The surface covered by this binder was a mostly helical patch on an SCP2 domain-containing protein from Bacillaceae, where exposed leucines lay among positively charged arginines and lysines.

Target: MLELLRILVDEVNERSHLTPLLHKTISVQLIADEEQAILQIEDGVLRIYEDERNAANVFIMGKKQVMEAIITGNLKLRKAIAAQEVDWQGSLRTALLLESLFRLAIPNYIEKRPKAFK

Starting minibinder, 79 residues: SEEEEELEGFKDEDELVEYLAERLAKYAKEGKIEEFFEEYIKFLKKNPEIAVKLLAAYILSDDDELADEIVELFEEVLQ

Modelled complex:
């Protein structure tokens, strides 16, 4: 989980056009089996922390395979929540925000295939 | 589209984003969100920064209903 989150953070922060998605202050605790991290949006920047110092206002907990599928954009976060594949604490608006970051941060592998507009 | 031609009259990007956000919300409430993207596809593909601002505005709206396919539609314009 942690290595994928580091890749996500780097990709999001390098893509300045994604900055409008980073305007709110949000702390997300992610727990994948025995692995945990804090993903933080603050001041237009995405960061990762490995300790539990800050109170998180959003929580995602589940099996490592499911969490990694969500982080890489292979599984939609809102779908995983509805199917009870993860434990979720937060608003549906925040779930949509995180889903957008996970899906948009890895556009290169999505762009390998022609889309429905063709 | 005729809808895209109307966007040429905007001089302020913030006003343009607000106009598009109101249009998107209207289409979403009518169950016609794919039609919004069909009407504005060329403009949004040429203006990815505006497309992301529009997505951010949609996320922040106080509407109780969220379209299931909204991220996929934005992915197609932001590819």
């Amino acid at each position: 989980m942690l290595e994928l989150l580091r890749i996500l953070v780097d990709e999001v922060n390098e893509r300045s056009h994604l900055t409008p998605l980073l305007h709110k202050t949000i702390s997300v605790q992610l727990i994948a089996d025995e692995e945990q991290a804090i993903l933080q949006i603050e001041d237009g920047v995405l960061r990762i922390y490995e300790d539990e110092r800050n109170a998180a206002n959003v929580f995602i907990m589940g099996k490592k395979q499911v969490m990694e599928a969500i982080i890489t954009g292979n599984l939609k976060l809102r779908k995983a929540i509805a199917a009870q594949e993860v434990d979720w604490q937060g608003s549906l608006r925040t779930a949509l925000l995180l889903e957008s970051l996970f899906r948009l941060a890895i556009p290169n592998y999505i762009e390998k295939r022609p889309k429905a507009f063709k | 589209s005729e809808e895209e031609e109307e966007l040429e009259g905007f001089k302020d990007e913030d006003e343009l984003v607000e106009y598009l956000a109101e249009r998107l919300a209207k289409y979403a409430k009518e169950g016609k969100i794919e039609e919004f993207f069909e009407e504005y596809i060329k403009f949004l593909k040429k203006n990815p920064e505006i497309a992301v601002k529009l997505l951010a505005a949609y996320i922040l709206s106080d509407d109780d209903e969220l379209a299931d396919e909204i991220v996929e539609l934005f992915e197609e314009v932001l590819q």

The binder's fourth helix lay against the target's Pro20, Leu21, Leu96 and Leu97. The following loop met Arg93, and the fifth helix reached Lys76, Arg78 and Arg103. All structures and binding effects here came from computation, and none was tested experimentally.

Each step modified the best design so far, called the parent. Substituted residues always belong to the binder, and the residues they touch belong to the target.

## Step 1: K53R+L60E

In the fourth helix, Lys53 rested on the target's Pro20, and Leu60 on Lys24. With K53R+L60E, the predicted verdict was a large improvement, and both substitutions were kept. Arg53 still touched Pro20, while Glu60 stayed against Lys24 and added a hydrogen bond to His23. A polar side chain probably suited this edge better than leucine, though neither substitution was tested alone.

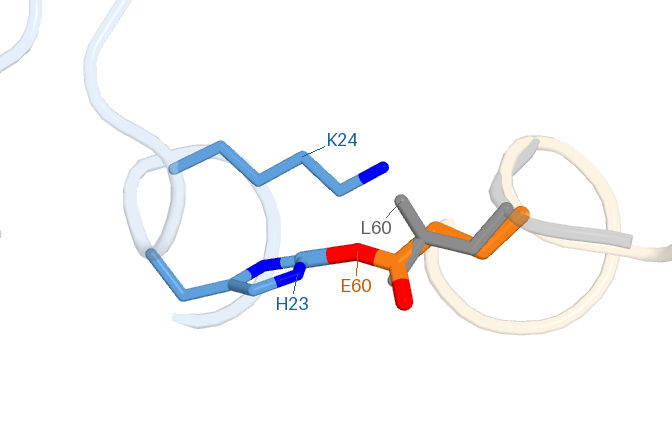
L60E beside the target's His23 and Lys24, with the old side chain gray, the new one orange and target residues blue. These views use one predicted model apiece and draw its polar contacts as dashes; only those that persist from model to model count as bonds in the text.

## Step 2: L55Q+Q79K

Leu55, in the fourth helix, leaned on Leu21, while the terminal Gln79 had no regular partner. The variant was predicted to perform far worse than the parent. Gln55 only grazed Leu21, Ser100 and Leu104, and Lys79 sat near Arg103. Lost hydrophobic packing and repulsion between positive charges could both have contributed.

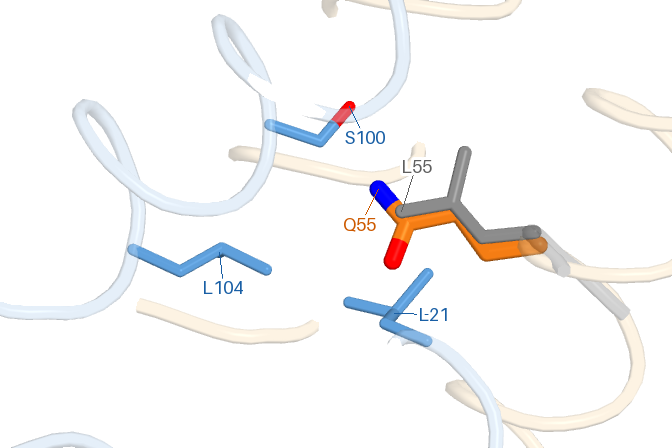
L55Q with the target's Leu21, Ser100 and Leu104.

## Step 3: E60L+D64E

Glu60 contacted His23 and Lys24, and Asp64, at the start of the fifth helix, brushed Arg93. Modelled binding after E60L+D64E was much weaker. Glu64 made a backbone hydrogen bond with Arg93, but the His23 bond vanished and the binder shifted, pulling its Leu55 off Leu21. This fitted a preference for polarity at position 60, although D64E may have shared the blame.

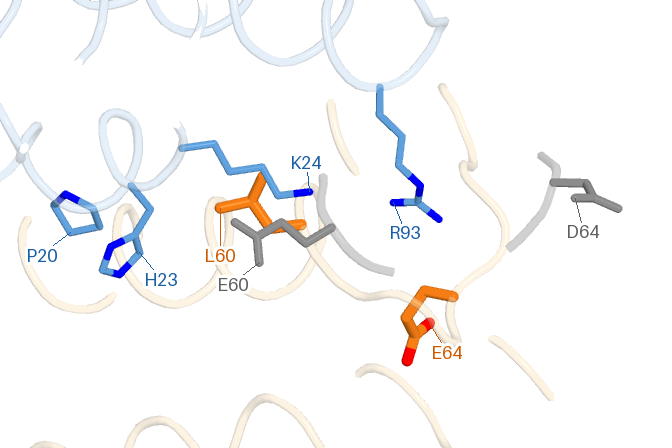
E60L+D64E with the target's Pro20, His23, Lys24 and Arg93.

## Step 4: L66K+I70F

In the fifth helix, Leu66 touched Leu92, Arg93 and Leu96, and Ile70 also met Leu96. Once L66K+I70F was introduced, the computed interaction weakened sharply. Neither new residue held a contact, and several hydrogen bonds to Arg93 disappeared. Lysine was probably a poor match for leucines and an arginine, and phenylalanine may have been too bulky.

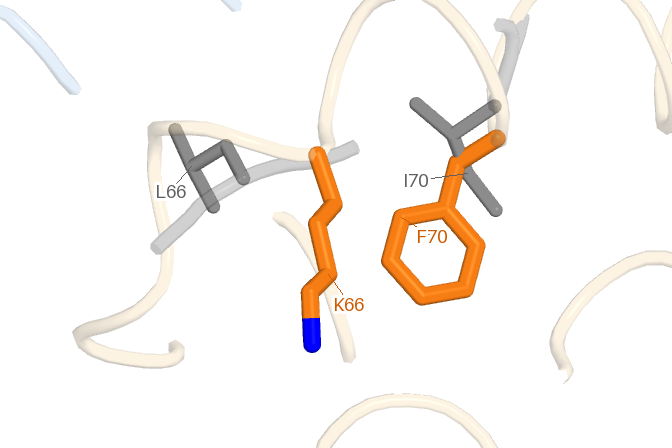
L66K+I70F, with the old binder superimposed on the new pose.

## Step 5: Y58W+L78A

Tyr58, in the fourth helix, lay on Leu96 and made a backbone hydrogen bond with Arg93. Leu78, near the binder's end, covered Leu104. The prediction for this pair was severe impairment. Trp58 lost its hold on the target, and Ala78 traded Leu104 for a backbone hydrogen bond with His17. An oversized ring or a shortened hydrophobic side chain could each have spoiled the fit.

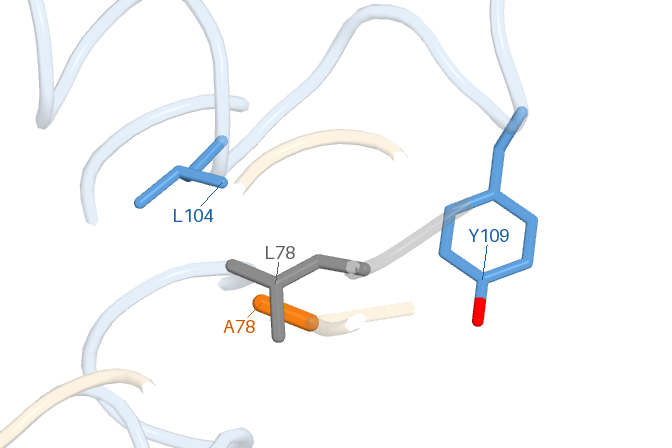
L78A with the target's Leu104 and Tyr109.

## Step 6: R53K+S61A+I70V

Arg53 touched Pro20, the loop's Ser61 hydrogen-bonded to Arg93, and Ile70 met Leu96. In the model, this variant fared worse than the parent. Lys53 and Val70 kept their partners, but Ala61 let go of Arg93. A loosened loop was the most visible explanation, although the other substitutions could not be excluded.

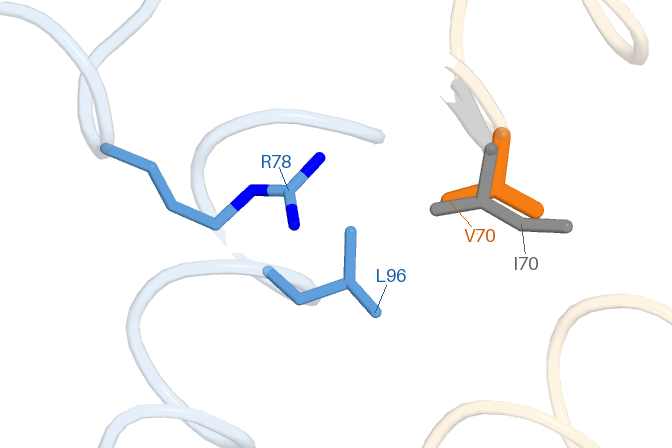
I70V with the target's Arg78 and Leu96.

## Step 7: I59K+D64E+L66P

Ile59, in the fourth helix, nestled against Arg93, Leu96 and Leu97. Asp64 skimmed Arg93, and Leu66 touched Leu92, Arg93 and Leu96. Predicted binding after these substitutions was far weaker, and the binder could not be placed reliably. Plausibly, lysine put a charge into a hydrophobic contact while proline disrupted the fifth helix.

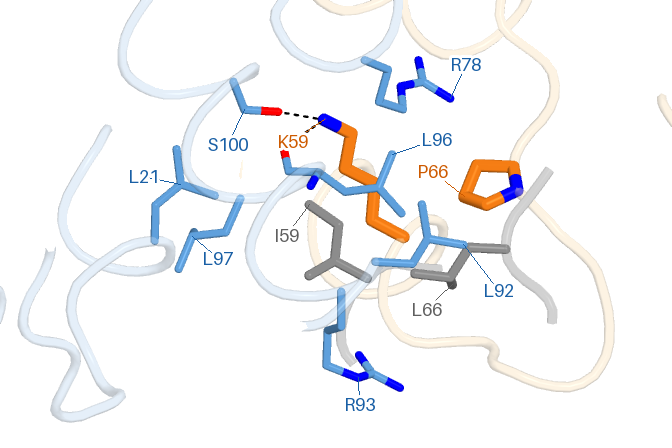
I59K+L66P with target residues including Leu92, Arg93, Leu96 and Leu97.

## Step 8: V52L+L55A+Q79D

Val52, in the fourth helix, fitted among His17, Leu18, Pro20 and Leu21. Leu55 shared Leu21, and Gln79 had no lasting contact. Once all three were replaced, the modelled interaction weakened greatly. No dependable arrangement emerged, so crowding at position 52 and a gap at position 55 remained only guesses.

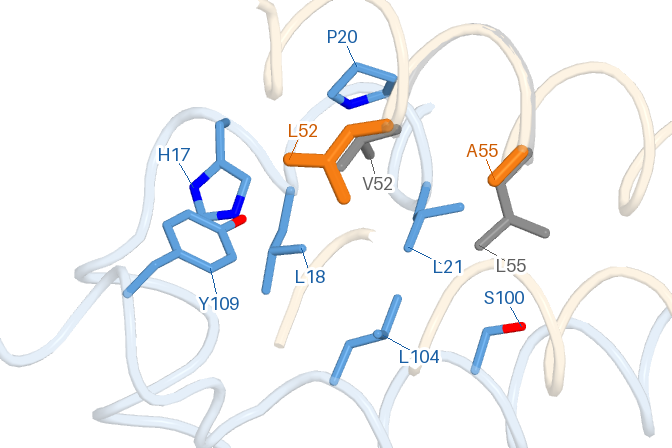
V52L+L55A laid onto the parent's pose, with target residues including His17, Leu18, Pro20 and Leu21.

## Step 9: V71T+E72D

Midway along the fifth helix, Val71 touched Glu99, Ser100 and Arg103, while Glu72 formed salt bridges with Lys76 and Arg103. The computed verdict was improvement, and this variant became the parent. Thr71 hydrogen-bonded to Glu99, and the shorter Asp72 preserved both bridges. Threonine resembles valine in shape but carries a hydroxyl, which probably suited these polar neighbors, though E72D may also have helped.

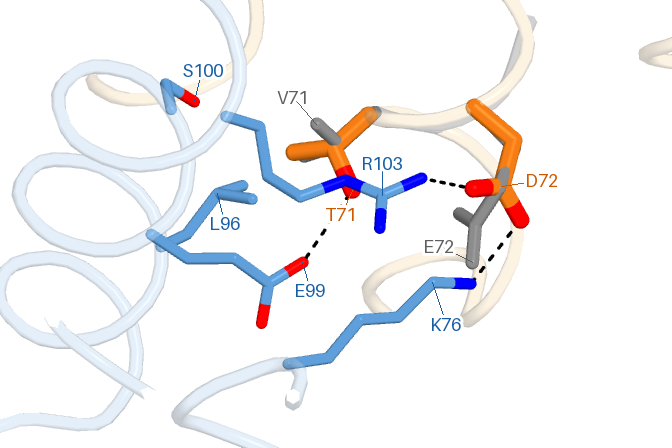
V71T+E72D with the target's Lys76, Leu96, Glu99, Ser100 and Arg103.

## Step 10: V52T+E75L

Val52 sat among His17, Leu18, Pro20 and Leu21, and Glu75, in the fifth helix, paired with Arg103 and Arg113. The variant was expected to bind less well than the parent. Thr52 kept its neighbors and bonded to the backbone of His17. Leu75 lay against Arg103 and Leu104 but could form no salt bridges, making a greasy residue at this charged site the likelier problem.

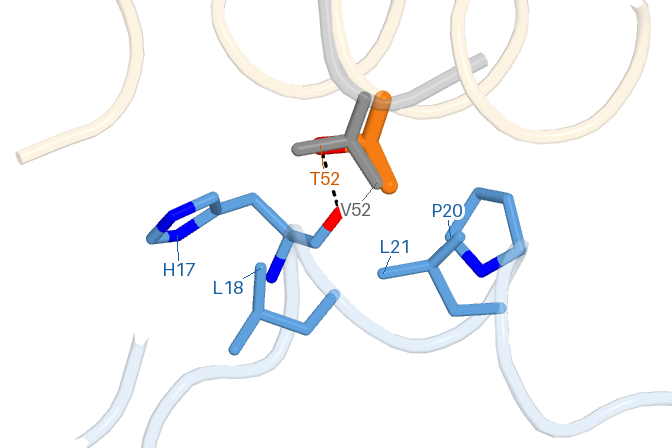
V52T with the target's His17, Leu18, Pro20 and Leu21.

## Step 11: I59A+A67L+E69A

Ile59 covered Leu96 and Leu97. In the fifth helix, Ala67 made a backbone hydrogen bond with Arg78, and Glu69 just reached Lys76. Computed binding after these substitutions was much weaker, with no trustworthy placement of the binder. Trimming Ile59 may have removed a hydrophobic anchor, and the larger Leu67 may have crowded the interface.

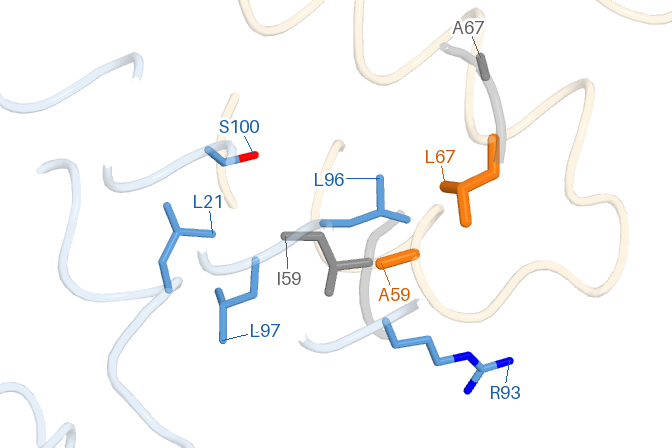
I59A+A67L with the target's Leu21, Arg93, Leu96, Leu97 and Ser100.

## Step 12: E60R+L78I

Glu60 hydrogen-bonded to His23 and touched Lys24, while Leu78 met Leu104. With E60R+L78I in place, the predicted interaction persisted about unaltered, and the parent was retained. Arg60 leaned on His23, and Ile78 still reached Leu104. Tolerance of the charge reversal suggested that position 60 favored a long polar side chain without requiring a negative one.

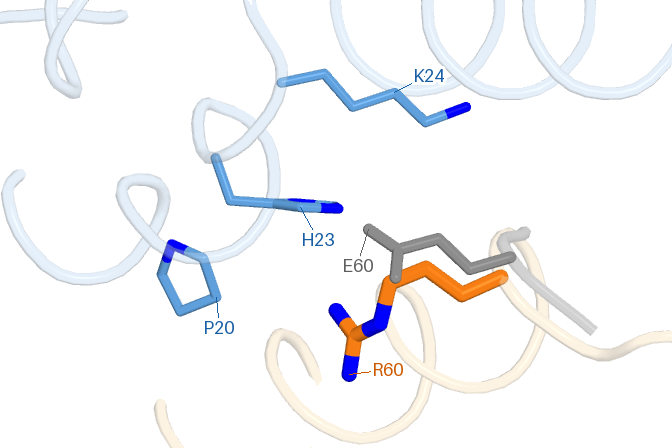
E60R with the target's Pro20, His23 and Lys24.

## Step 13: T71S+E75R

Thr71 hydrogen-bonded to Glu99, and Glu75 bridged to Arg103 and Arg113. The modelled verdict was essentially no change, so neither substitution was kept. Ser71 bonded to both Glu99 and Arg103, while Arg75 bonded to the backbone of Arg103 despite their like charges. These hydrogen bonds may have offset the lost salt bridges.

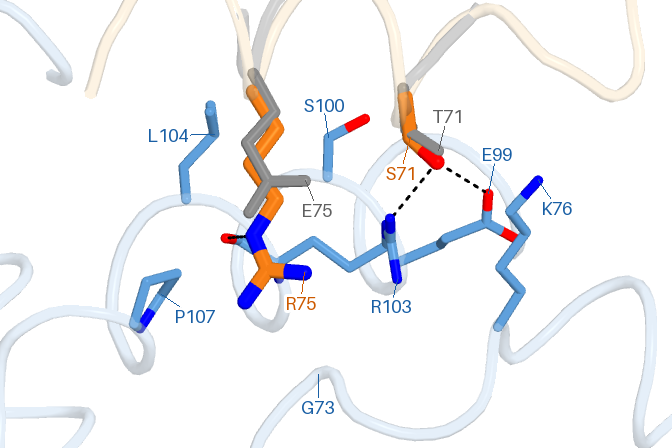
T71S+E75R with target residues including Lys76, Glu99, Ser100 and Arg103.

## Step 14: L66I+I70F+F74H

Along the fifth helix, Leu66 touched Leu92, Arg93 and Leu96, Ile70 met Leu96, and Phe74 grazed Leu104. This variant performed far worse than the parent in the prediction. His74 settled on Leu104, but the binder shifted and positions 66 and 70 both disengaged. As in step 4, the bulk of Phe70 was a suspect, but it was not tested alone.

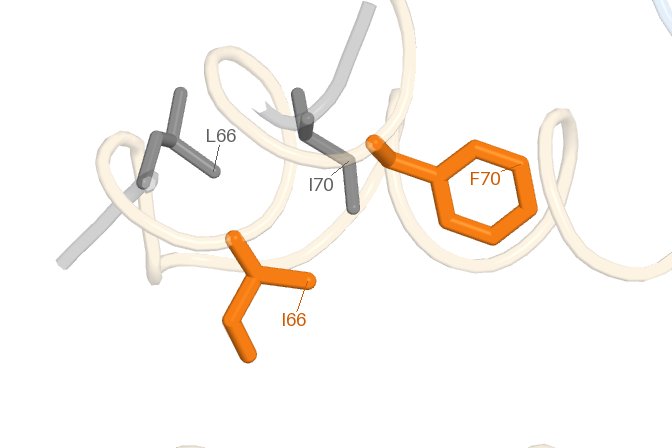
L66I+I70F, with the old binder superimposed on the new pose.

## Step 15: Y58W+E75W

Tyr58 rested on Leu96, and Glu75 paired with Arg103 and Arg113. Expected binding after Y58W+E75W was far weaker. Trp75 spread across Lys76, Glu99, Ser100, Arg103 and Leu104, yet Trp58 again found no stable partner, and the binder's Leu66 left Arg93 and Leu96. The large rings may have gained local contact at the expense of the overall fit.

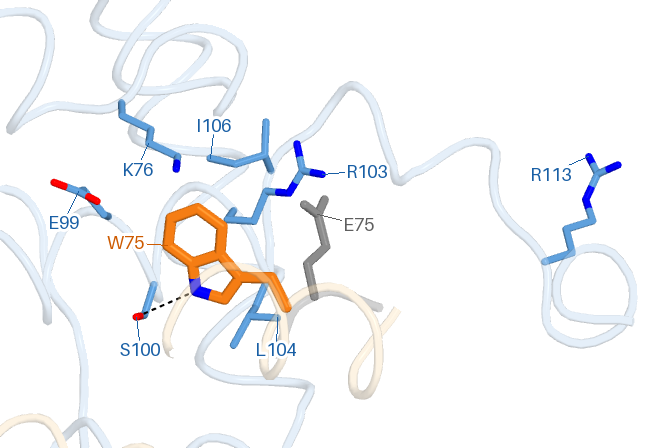
E75W with target residues including Lys76, Glu99, Ser100, Arg103 and Leu104.

## Step 16: E49R+S61V+D68E

Glu49, early in the fourth helix, brushed His17. Ser61 made a backbone hydrogen bond with Arg93, as the fifth helix's Asp68 did with Lys76 and Arg78. Once these were replaced, the computed interaction strengthened, and all three substitutions were carried forward.

Arg49 settled on His17, Val61 kept the backbone bond, and Glu68 formed a salt bridge with Arg78 while touching Leu92. The binder shifted, so that its Asp64 paired with Arg93 and its Tyr58 and Leu66 left Leu96. Glutamate's longer reach may have helped, but the credit could not be divided.

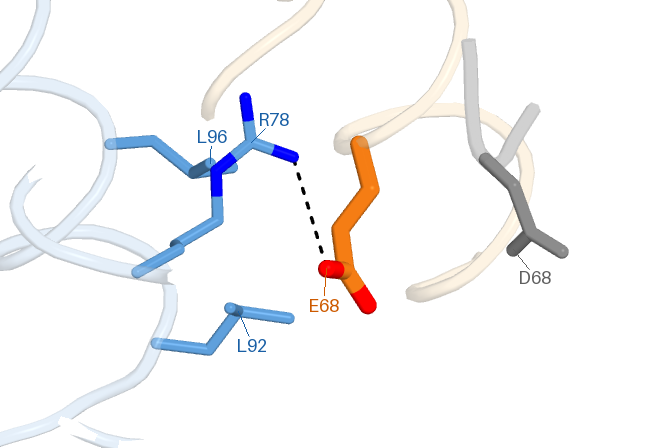
D68E with the target's Arg78, Leu92 and Leu96, the old binder superimposed on the new pose.

## Step 17: P48K+V52T

Early in the fourth helix, Pro48 touched His17, and Val52 met His17, Leu18, Pro20 and Leu21. The prediction was no appreciable change, and the parent stayed. Both new residues kept those contacts, and Thr52 added a hydrogen bond to the backbone of His17. That bond perhaps only repaid the cost of taking a hydroxyl out of water.

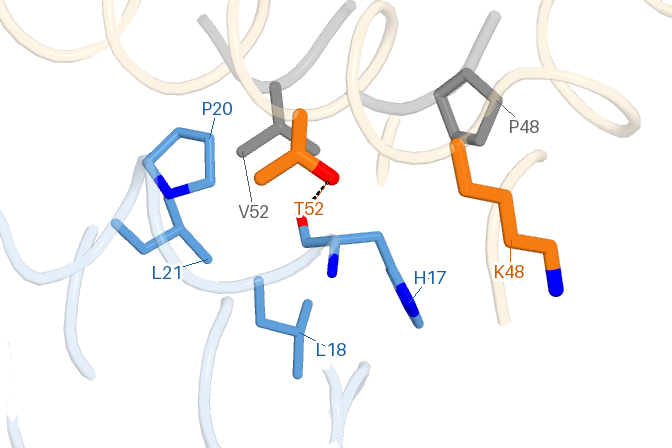
P48K+V52T with the target's His17, Leu18, Pro20 and Leu21.

## Step 18: G9S+P48K+V52T

Gly9, in the first helix, had no persistent target contact, while Pro48 and Val52 lay on the patch around His17. The variant was predicted to perform on par with the parent and was not adopted. Ser9 stayed unengaged, and Lys48 and Thr52 kept the same neighbors, this time without the hydrogen bond. Shape seemed to matter more than that bond at position 52.

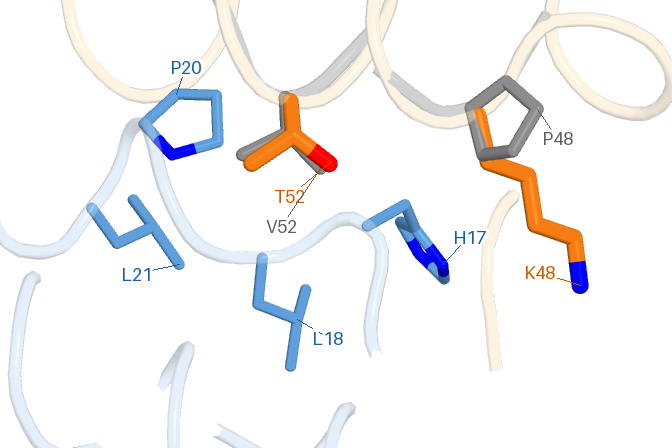
P48K+V52T beside the target's His17, Leu18, Pro20 and Leu21.

## Step 19: A25G+V52T

Ala25, in the second helix, did not engage the target, and Val52 occupied its usual site between His17 and Leu21. Modelled binding after A25G+V52T was about the same, leaving the parent in place. Gly25 gained no contact, while Thr52 bonded to the backbone of His17 and touched Leu18, Pro20 and Leu21. Threonine's repeated tolerance pointed toward E75L as the trouble in step 10, although that step had a different parent.

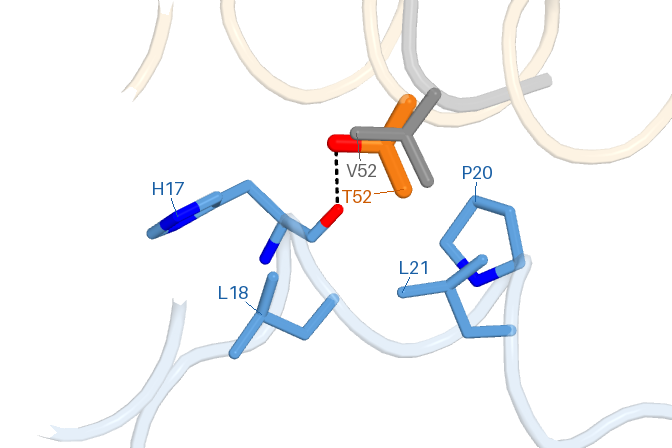
V52T beside the target's His17, Leu18, Pro20 and Leu21.

## The final design and the target's preferences

The best design came from step 16. It carried E49R+K53R+L60E+S61V+D68E+V71T+E72D and was predicted to bind far better than the start, with a confidently modelled interface.

Final design: SEEEEELEGFKDEDELVEYLAERLAKYAKEGKIEEFFEEYIKFLKKNPRIAVRLLAAYIEVDDDELAEEITDLFEEVLQ

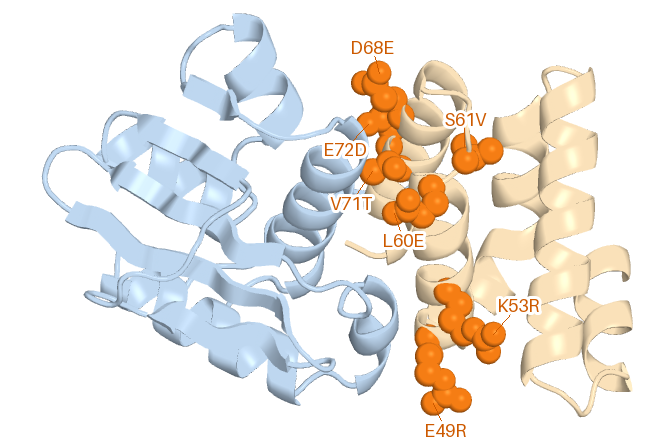
The final complex, with the target pale blue, the binder pale orange and side chains that differ from the start as orange spheres.

The predictions favored a hydrophobic center, with the binder's Val52 and Leu55 around the target's Leu21, Ile59 on Leu96 and Leu97, and Leu78 on Leu104. Similar sizes were tolerated, such as threonine at 52 and isoleucine at 78.

Around that center, they favored polar partners: a long charged side chain at 60 near His23 and Lys24, a small hydroxyl-bearing one at 71, and acids at 64, 68 and 72 facing Arg93, Arg78 and Lys76. Position 75 did well as glutamate beside Arg103, although arginine was tolerated together with Ser71. At 61, serine and valine both preserved the backbone bond to Arg93, and the best design placed arginines at 49 and 53 against His17 and Pro20.

The predictions disfavored variants with alanine at 55, 59 or 78, polar residues at 55 or 59, larger rings at 58 or 70, lysine or proline at 66, or hydrophobic residues at 60 or 75. Because the substitutions always came in groups, these individual preferences remained inferences, best supported where a pattern recurred.